# Swaps at the surface of a SnoaL-like domain: a worked case

The target is a SnoaL-like domain-containing protein from Alphaproteobacteria. The binder is a 75-residue helical miniprotein, changed one residue at a time. Each swap is made on the parent sequence, meaning the best design so far, and replaces it only if predicted to be better.

Target sequence: MATILETSVEADIRAISRIKGLYCDTIDRIIRDKQPGDEDILRSLFTEDAVIDFTLLDGNVHSGRDAIMTLFCETMPSVTGWMWHTVGAEVIDVEGDTAKGRWTLYAMALRRTDMSSPPFITYGRYMDEFRRENGVWRQSRLFVLNETKAAA

Starting binder: SLTVAEVLDQVADEYGGNAAIAIATALDKIIDEENRRQGRDSKKGRAERRNKQEMTPENMAKFQAAVAEIEKAFQ

Computed backbone of the complex, before any changes:
């Protein structure tokens, strides 16, 4: 009897990898020049009870999908005019309807009022959790380990 | 007089963009709690409205409370 698990794990990994790519790309678009549908895309990436733990990045924890949407669609754009996220060193481990993923993170941002100023740079790692709900993978937890501060 | 946006911009210039986001987030949480206690909605457009306000003594107190929350998280 062939195991169904082997044929579905690669699809699960690809779906989770796509979620992380869309997270990075969609946030960057929202910050730079939000288009119709961008908020719906970003919202679809998270479980309703999702948590973004930025404790080590900025001292804040954003609990619930609505708080996460407020962060990226209201608060962050109010002070940031340009952003670029990149991720690497991807490791994804799937266990049934849950998964863990980790990535290295390099991000650049420009302040909204003077985009000619030097960019702000963040180095770190994503340590994320994912859950499959009704056949759809979503982020349930995102944690950023901030490993380096840019020198002023 | 300065607007809230101008003070947040000075934070970004002096302490970095992540500091400005952190303080803006904490400030918006204070504003949201005040609105909830007074029976007011809404979170939509709140950051844009906050940015246009002047740094009155009341807004400076909220800003200082937001800064204290962020400093406490890193202490």
């Amino acid at each position: 009897m062939a195991t169904i698990l082997e044929t579905s794990v690669e699809a699960d990994i690809r779906a989770i990898s796509r979620i992380k790519g869309l997270y990075c790309d969609t946030i960057d678009r929202i910050i730079r020049d939000k288009q119709p549908g961008d908020e719906d895309i970003l919202r679809s990436l998270f479980t309703e009870d999702a948590v973004i733990d930025f404790t080590l990045l900025d001292g804040n924890v954003h609990s619930g999908r609505d708080a996460i949407m407020t962060l990226f669609c209201e608060t962050m754009p109010s002070v940031t005019g340009w952003m670029w996220h990149t991720v690497g060193a991807e490791v994804i481990d799937v266990e049934g309807d849950t998964a863990k993923g980790r990535w290295t993170l390099y991000a650049m941002a420009l302040r909204r009022t003077d985009m000619s100023s030097p960019p702000f740079i963040t180095y770190g790692r994503y340590m994320d959790e994912f859950r499959r709900e009704n056949g759809v993978w979503r982020q349930s937890r995102l944690f950023v380990l901030n490993e380096t501060k840019a020198a002023a | 007089s300065l607007t809230v946006a101008e003070v947040l911009d000075q934070v970004a210039d002096e302490y970095g963009g992540n500091a400005a986001i952190a303080i803006a987030t904490a400030l918006d949480k204070i504003i949201d709690e005040e609105n909830r206690r007074q029976g007011r909605d809404s979170k939509k457009g709140r950051a844009e409205r906050r940015n246009k306000q002047e740094m009155t003594p009341e807004n400076m107190a909220k800003f200082q409370a937001a800064v204290a929350e962020i400093e406490k998280a890193f202490q």

Structures and outcomes alike are computed, a model's estimate of how well the two surfaces fit, and nothing here has been measured. Whether any of these designs really binds is unknown.

The site on the target combines helix, strand and loop. One helical stretch offers Thr70, Glu74, Thr75, Ser78 and Val79, a mostly polar surface with an acid in it. Nearby lie Leu57, Asp58 and Asn60, then the strand residues Phe120 and Thr122. At one edge, Arg111 and Arg112 supply positive charge. The binder meets this surface with helices 1, 2 and 3, the loop before helix 3, and the end of helix 4.

1. The first round swaps Asp28 to Glu. Asp28 sits in helix 2 and hydrogen-bonds to the target's Thr75. The swap is predicted to be very harmful, and the parent sequence stays. The model finds no placement for Glu28 that it trusts. The acid is kept but the side chain is longer, so a likely reason is that the added length fits poorly here, with the target's own acid, Glu74, close by.

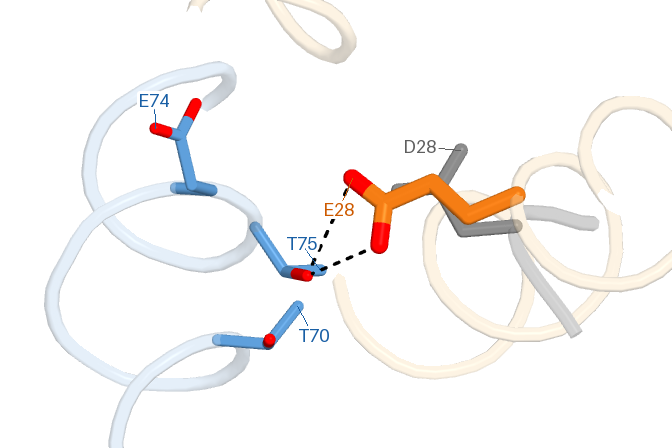
Asp28 to Glu on the binder, with the old side chain in gray, the new one in orange, and the target's Thr70, Glu74 and Thr75 in blue. Here and below, any dashes link polar atoms that lie close in one sampled model; the text follows the consensus of the predictions, so the two can differ.

2. Next comes Ala22 to Asp. Ala22, also in helix 2, rests against the target's Asp58, and its backbone hydrogen-bonds to Asn60. This swap too is predicted to be very harmful, so the parent is unchanged. Asp22 has no dependable position in the model. Placing a negative charge beside the target's Asp58 probably causes repulsion.

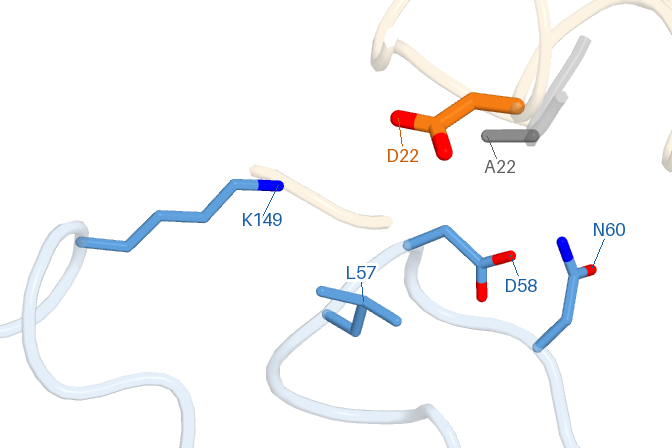
Ala22 to Asp on the binder, near the target's Leu57, Asp58, Asn60 and Lys149.

3. The same residue is now swapped to the opposite charge, Ala22 to Lys, with the same starting contacts to Asp58 and Asn60. The result is predicted to be harmful, though less so than Asp, and the parent stays. Lys22 is not placed with confidence either. Its charge should suit Asp58, so charge alone does not decide this position; the bulk of a long, flexible chain may be the cost.

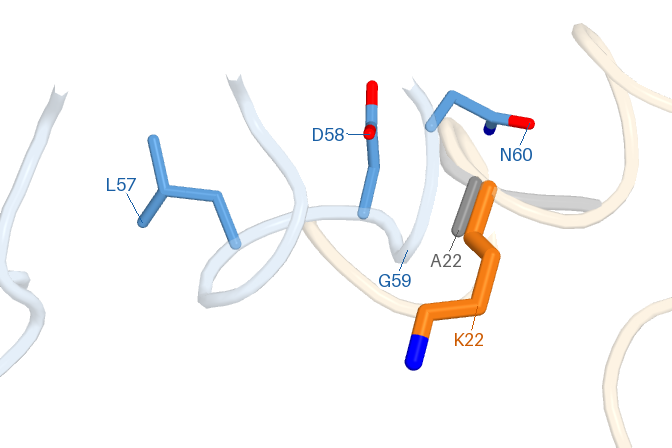
Ala22 to Lys on the binder, near the target's Leu57, Asp58, Gly59 and Asn60.

4. Ala22 to His tests a ring at this spot, again replacing a small side chain set against Asp58. It is predicted to be harmless, with no real change, and the parent is kept. His22 lies against the target's Leu57 and Asp58 and hydrogen-bonds to Asp58. Elsewhere, binder residues Leu8, Asp13 and Asn18 each lose a packing contact, which may offset that gain.

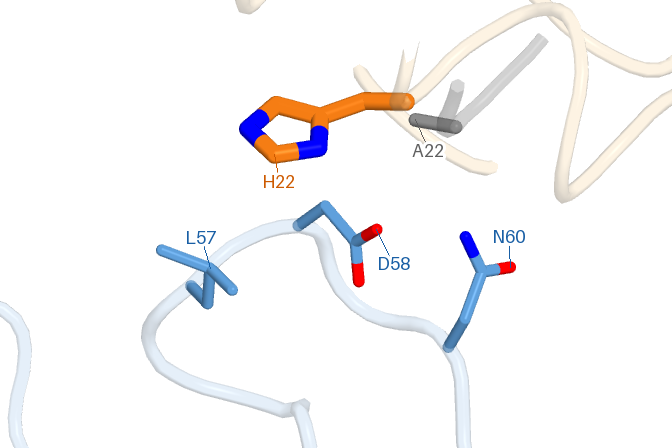
Ala22 to His on the binder, near the target's Leu57, Asp58 and Asn60.

5. Attention moves to helix 3 with Ala47 to Ser. Ala47 packs against the target's Glu74. The swap is predicted to be very helpful, and the serine version becomes the parent sequence. Ser47 itself makes only faint contact with Glu74, Thr75 and Ser78, while the binder's Arg46 gains a hydrogen bond to Thr75. A small polar side chain plausibly suits this polar patch, but the contacts do not account for so large a gain.

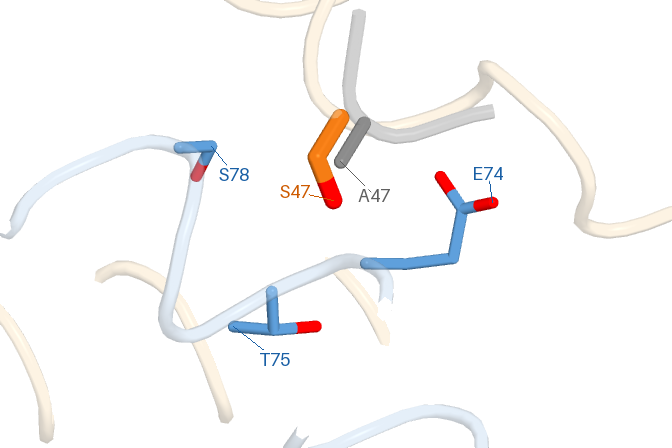
Ala47 to Ser on the binder, near the target's Glu74, Thr75 and Ser78.

6. Lys43 to Arg follows, in the loop before helix 3, where Lys43 packs on the target's Thr70. It is predicted to be harmless, about level with the parent, which stays. Arg43 makes only glancing contact with Thr70 and Glu74. The positive charge is preserved, which may be why so little changes.

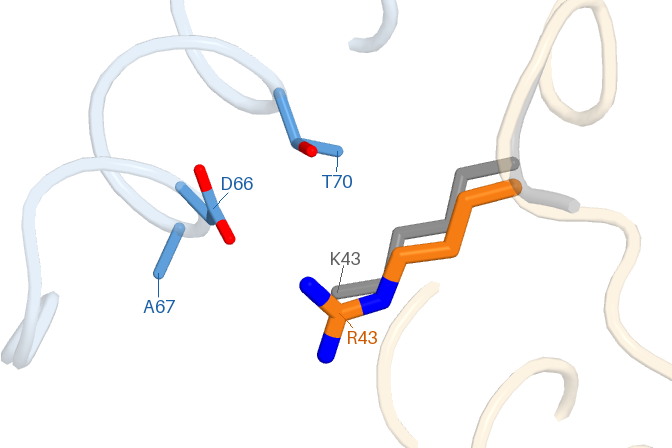
Lys43 to Arg on the binder, near the target's Asp66, Ala67 and Thr70.

7. Back in helix 2, Ile21 to Val trims a greasy side chain that packs on the target's Val79 and Thr80. The swap is predicted to be helpful, and it is carried forward into the parent. Val21 holds on to Val79 and now meets Phe120. Binder residue Asn18 also shifts, packing on Phe120 and bonding to the backbone of Ile121 instead of to Thr122. Valine stays hydrophobic while taking less room, which may allow a closer fit.

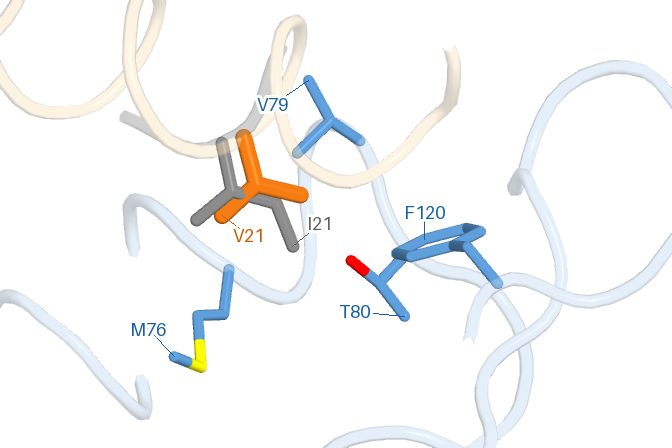
Ile21 to Val on the binder, near the target's Met76, Val79, Thr80 and Phe120.

8. Asn18 to Trp replaces that same polar residue, which in the parent packs on the target's Phe120 and hydrogen-bonds to the backbone of Ile121. It is predicted to be harmful, and the parent stands. Trp18 touches more of the target, namely Phe54, Leu57, Asp58 and Met76, and bonds to Thr122. Yet Val21, Thr25 and Lys43 of the binder each lose a contact, so the large ring probably displaces its neighbors.

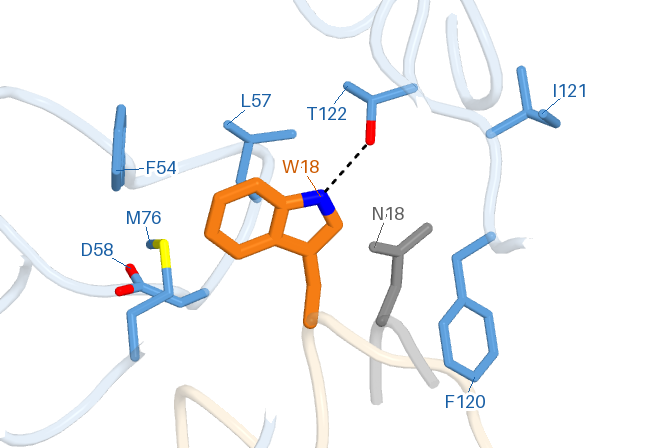
Asn18 to Trp on the binder, near the target's Phe54, Leu57, Asp58, Met76, Phe120, Ile121 and Thr122.

9. Glu48 to Arg reverses a charge in helix 3, where Glu48 forms a salt bridge with the target's Arg112. The swap is predicted to be harmful, and the parent is retained. Arg48 keeps no steady contact with the target. The salt bridge is gone, and two positive charges would now face each other.

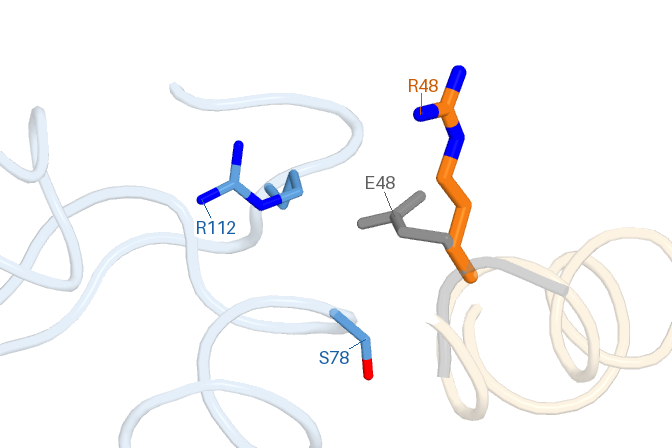
Glu48 to Arg on the binder, near the target's Ser78 and Arg112.

10. Position 22 returns with Ala22 to Glu, from a parent in which Ala22 still sits against Asp58 and its backbone bonds to Asn60. The outcome is predicted to be very harmful, and the parent holds. Glu22 does form a salt bridge with the target's Lys149, but it also packs on Asp58. Repulsion between those two acids may outweigh the new bridge, in line with the result for Asp.

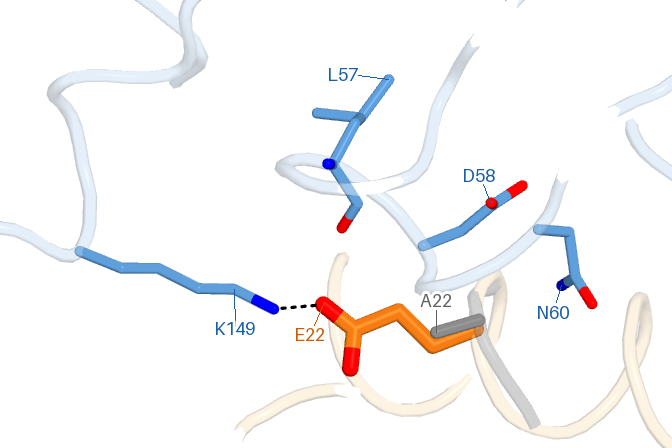
Ala22 to Glu on the binder, near the target's Leu57, Asp58, Asn60 and Lys149.

11. Asn51 to Gly removes a whole side chain from helix 3, one that hydrogen-bonds to the backbone of the target's Ser78. This is predicted to be very harmful, and the parent remains. Gly51 has no reliable placement. Glycine cannot make that side-chain bond, and it also tends to loosen a helix; either could contribute.

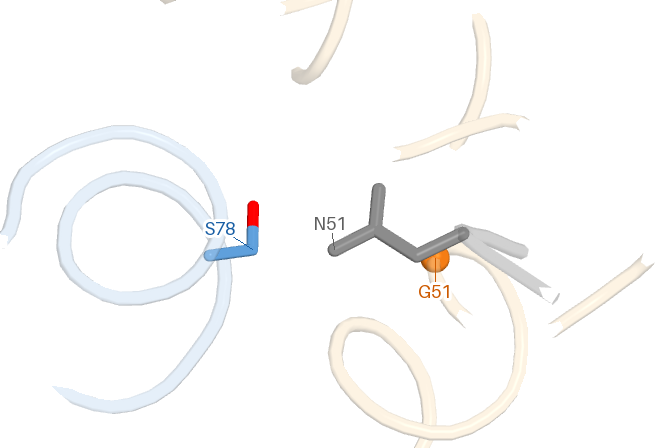
Asn51 to Gly on the binder, near the target's Ser78.

12. Lys43 to Gln takes the charge off the loop residue that packs on the target's Thr70. The swap is predicted to be harmless, and the parent stays as it is. Gln43 has no lasting contact with the target. With Arg equally neutral, this position seems to contribute little in the present pose.

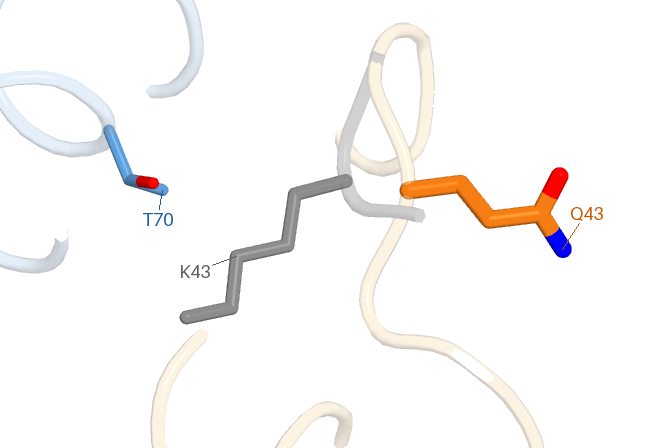
Lys43 to Gln on the binder, near the target's Thr70.

13. One residue along the loop, Lys44 to Met replaces a side chain that only grazes the target's Glu74. It is predicted to be very harmful, and the parent is kept. Met44 grazes Glu74 just as lightly, so contact alone explains nothing. Losing a positive charge near an acid is a plausible part of the cost.

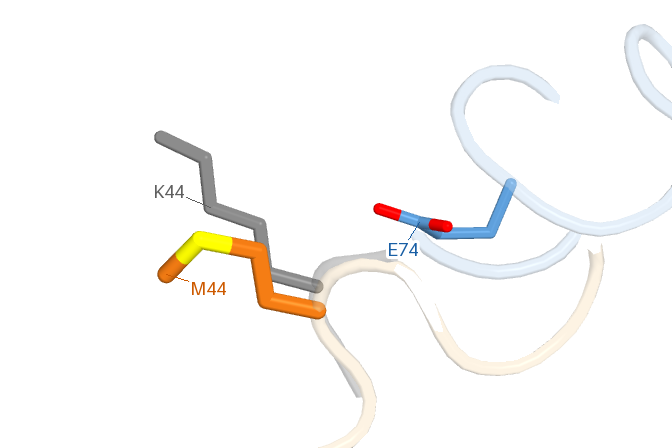
Lys44 to Met on the binder, near the target's Glu74.

14. Asp13 to Lys reverses a charge in helix 1, where Asp13 forms a salt bridge with the target's Arg111. The swap is predicted to be harmful, and the parent continues. Lys13 packs on Arg111, leaving two positive charges close together, so repulsion in place of attraction is the likely reason.

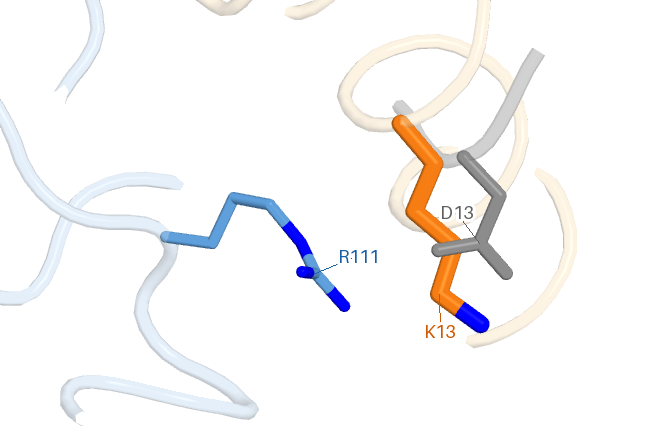
Asp13 to Lys on the binder, near the target's Arg111.

15. Glu48 to Lys again gives up the salt bridge to the target's Arg112, this time for a different positive side chain. It is predicted to be harmful, and the parent does not change. Lys48 finds no steady partner. The match with Arg at this position suggests that the sign of the charge matters here.

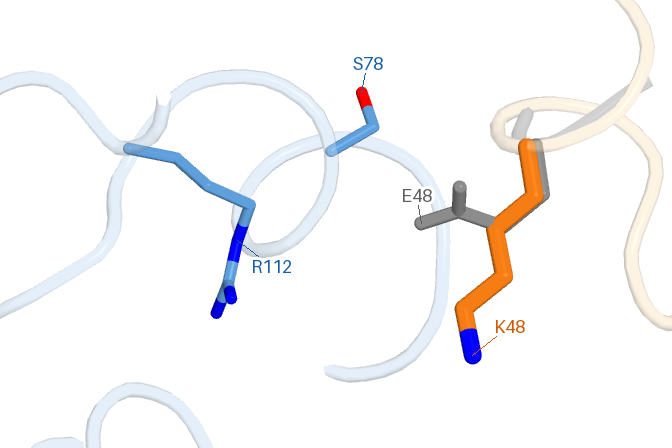
Glu48 to Lys on the binder, near the target's Ser78 and Arg112.

16. Asp13 to Tyr exchanges the acid that bridges to Arg111 for an uncharged aromatic ring. The swap is predicted to be very harmful, and the parent stays. Tyr13 does pack on Arg111, but the salt bridge is lost, and packing apparently does not replace it. Why Tyr fares worse than Lys is not clear from the contacts.

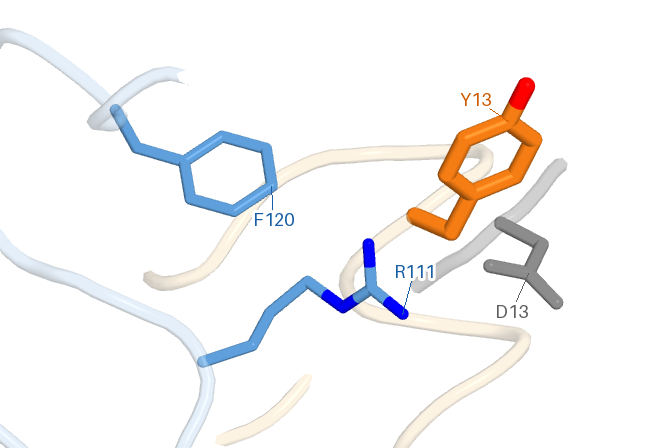
Asp13 to Tyr on the binder, near the target's Arg111 and Phe120.

17. Asp28 to Phe revisits the helix 2 residue that hydrogen-bonds to the target's Thr75. It is predicted to be helpful, and it enters the parent sequence. Phe28 packs on Glu74, Thr75 and Ser78, and the whole binder shifts its pose. Asp9 of the binder now forms a salt bridge with Arg112, while Asp13 gives up its bridge to Arg111. A broad ring probably covers this surface better than a short acid, though the shift may share the credit.

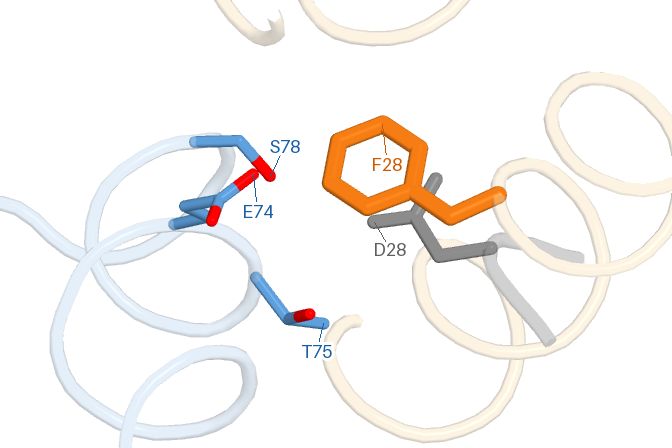
Asp28 to Phe on the binder, near the target's Glu74, Thr75 and Ser78.

The best design overall is therefore the one carrying Ile21 to Val, Asp28 to Phe and Ala47 to Ser, and it is predicted to be far better than the starting binder.

Final binder: SLTVAEVLDQVADEYGGNAAVAIATALFKIIDEENRRQGRDSKKGRSERRNKQEMTPENMAKFQAAVAEIEKAFQ

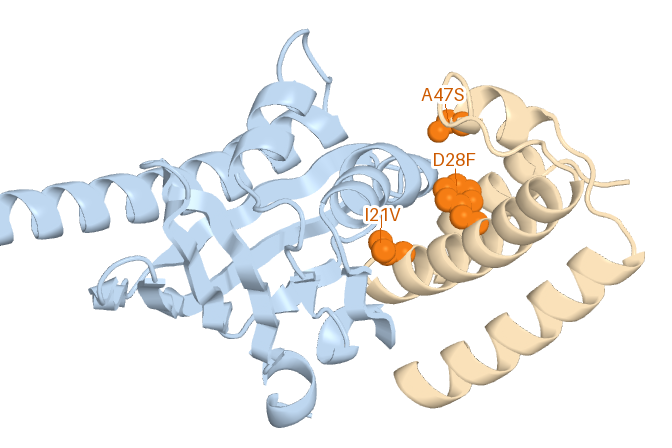
The complete final complex, with the target in pale blue, the binder in pale orange, and the side chains that differ from the start as orange spheres.

What does this target want from a binder? The predictions favor matching its charges. Around Glu74 they favor positive and small polar groups: in the final model Arg46 and Arg50 form salt bridges with Glu74, Ser47 hydrogen-bonds to it, and Lys43 pairs with Asp66. Lys44 is best left alone, judging by the one swap tried there. Toward Arg111 and Arg112 they favor acids. Glu48 and Asp13 both resist replacement, although those tests precede the final shift in pose, after which Asp9 holds the bridge to Arg112 and Asp13 makes hydrogen bonds to Arg111 and Thr113.

Helix 2 needs closer fitting. Position 21 favors a compact hydrophobic residue, valine over isoleucine. Position 28 favors a broad aromatic ring and disfavors Glu. Position 22, against Asp58, favors staying small: His is tolerated, Lys is worse, and acids are worst. Position 18 favors Asn over bulky Trp, and position 51 in helix 3 favors Asn over Gly.

The things to avoid are acids beside Asp58, positive charges facing the arginines, and large side chains that add contacts of their own while disturbing their neighbors'.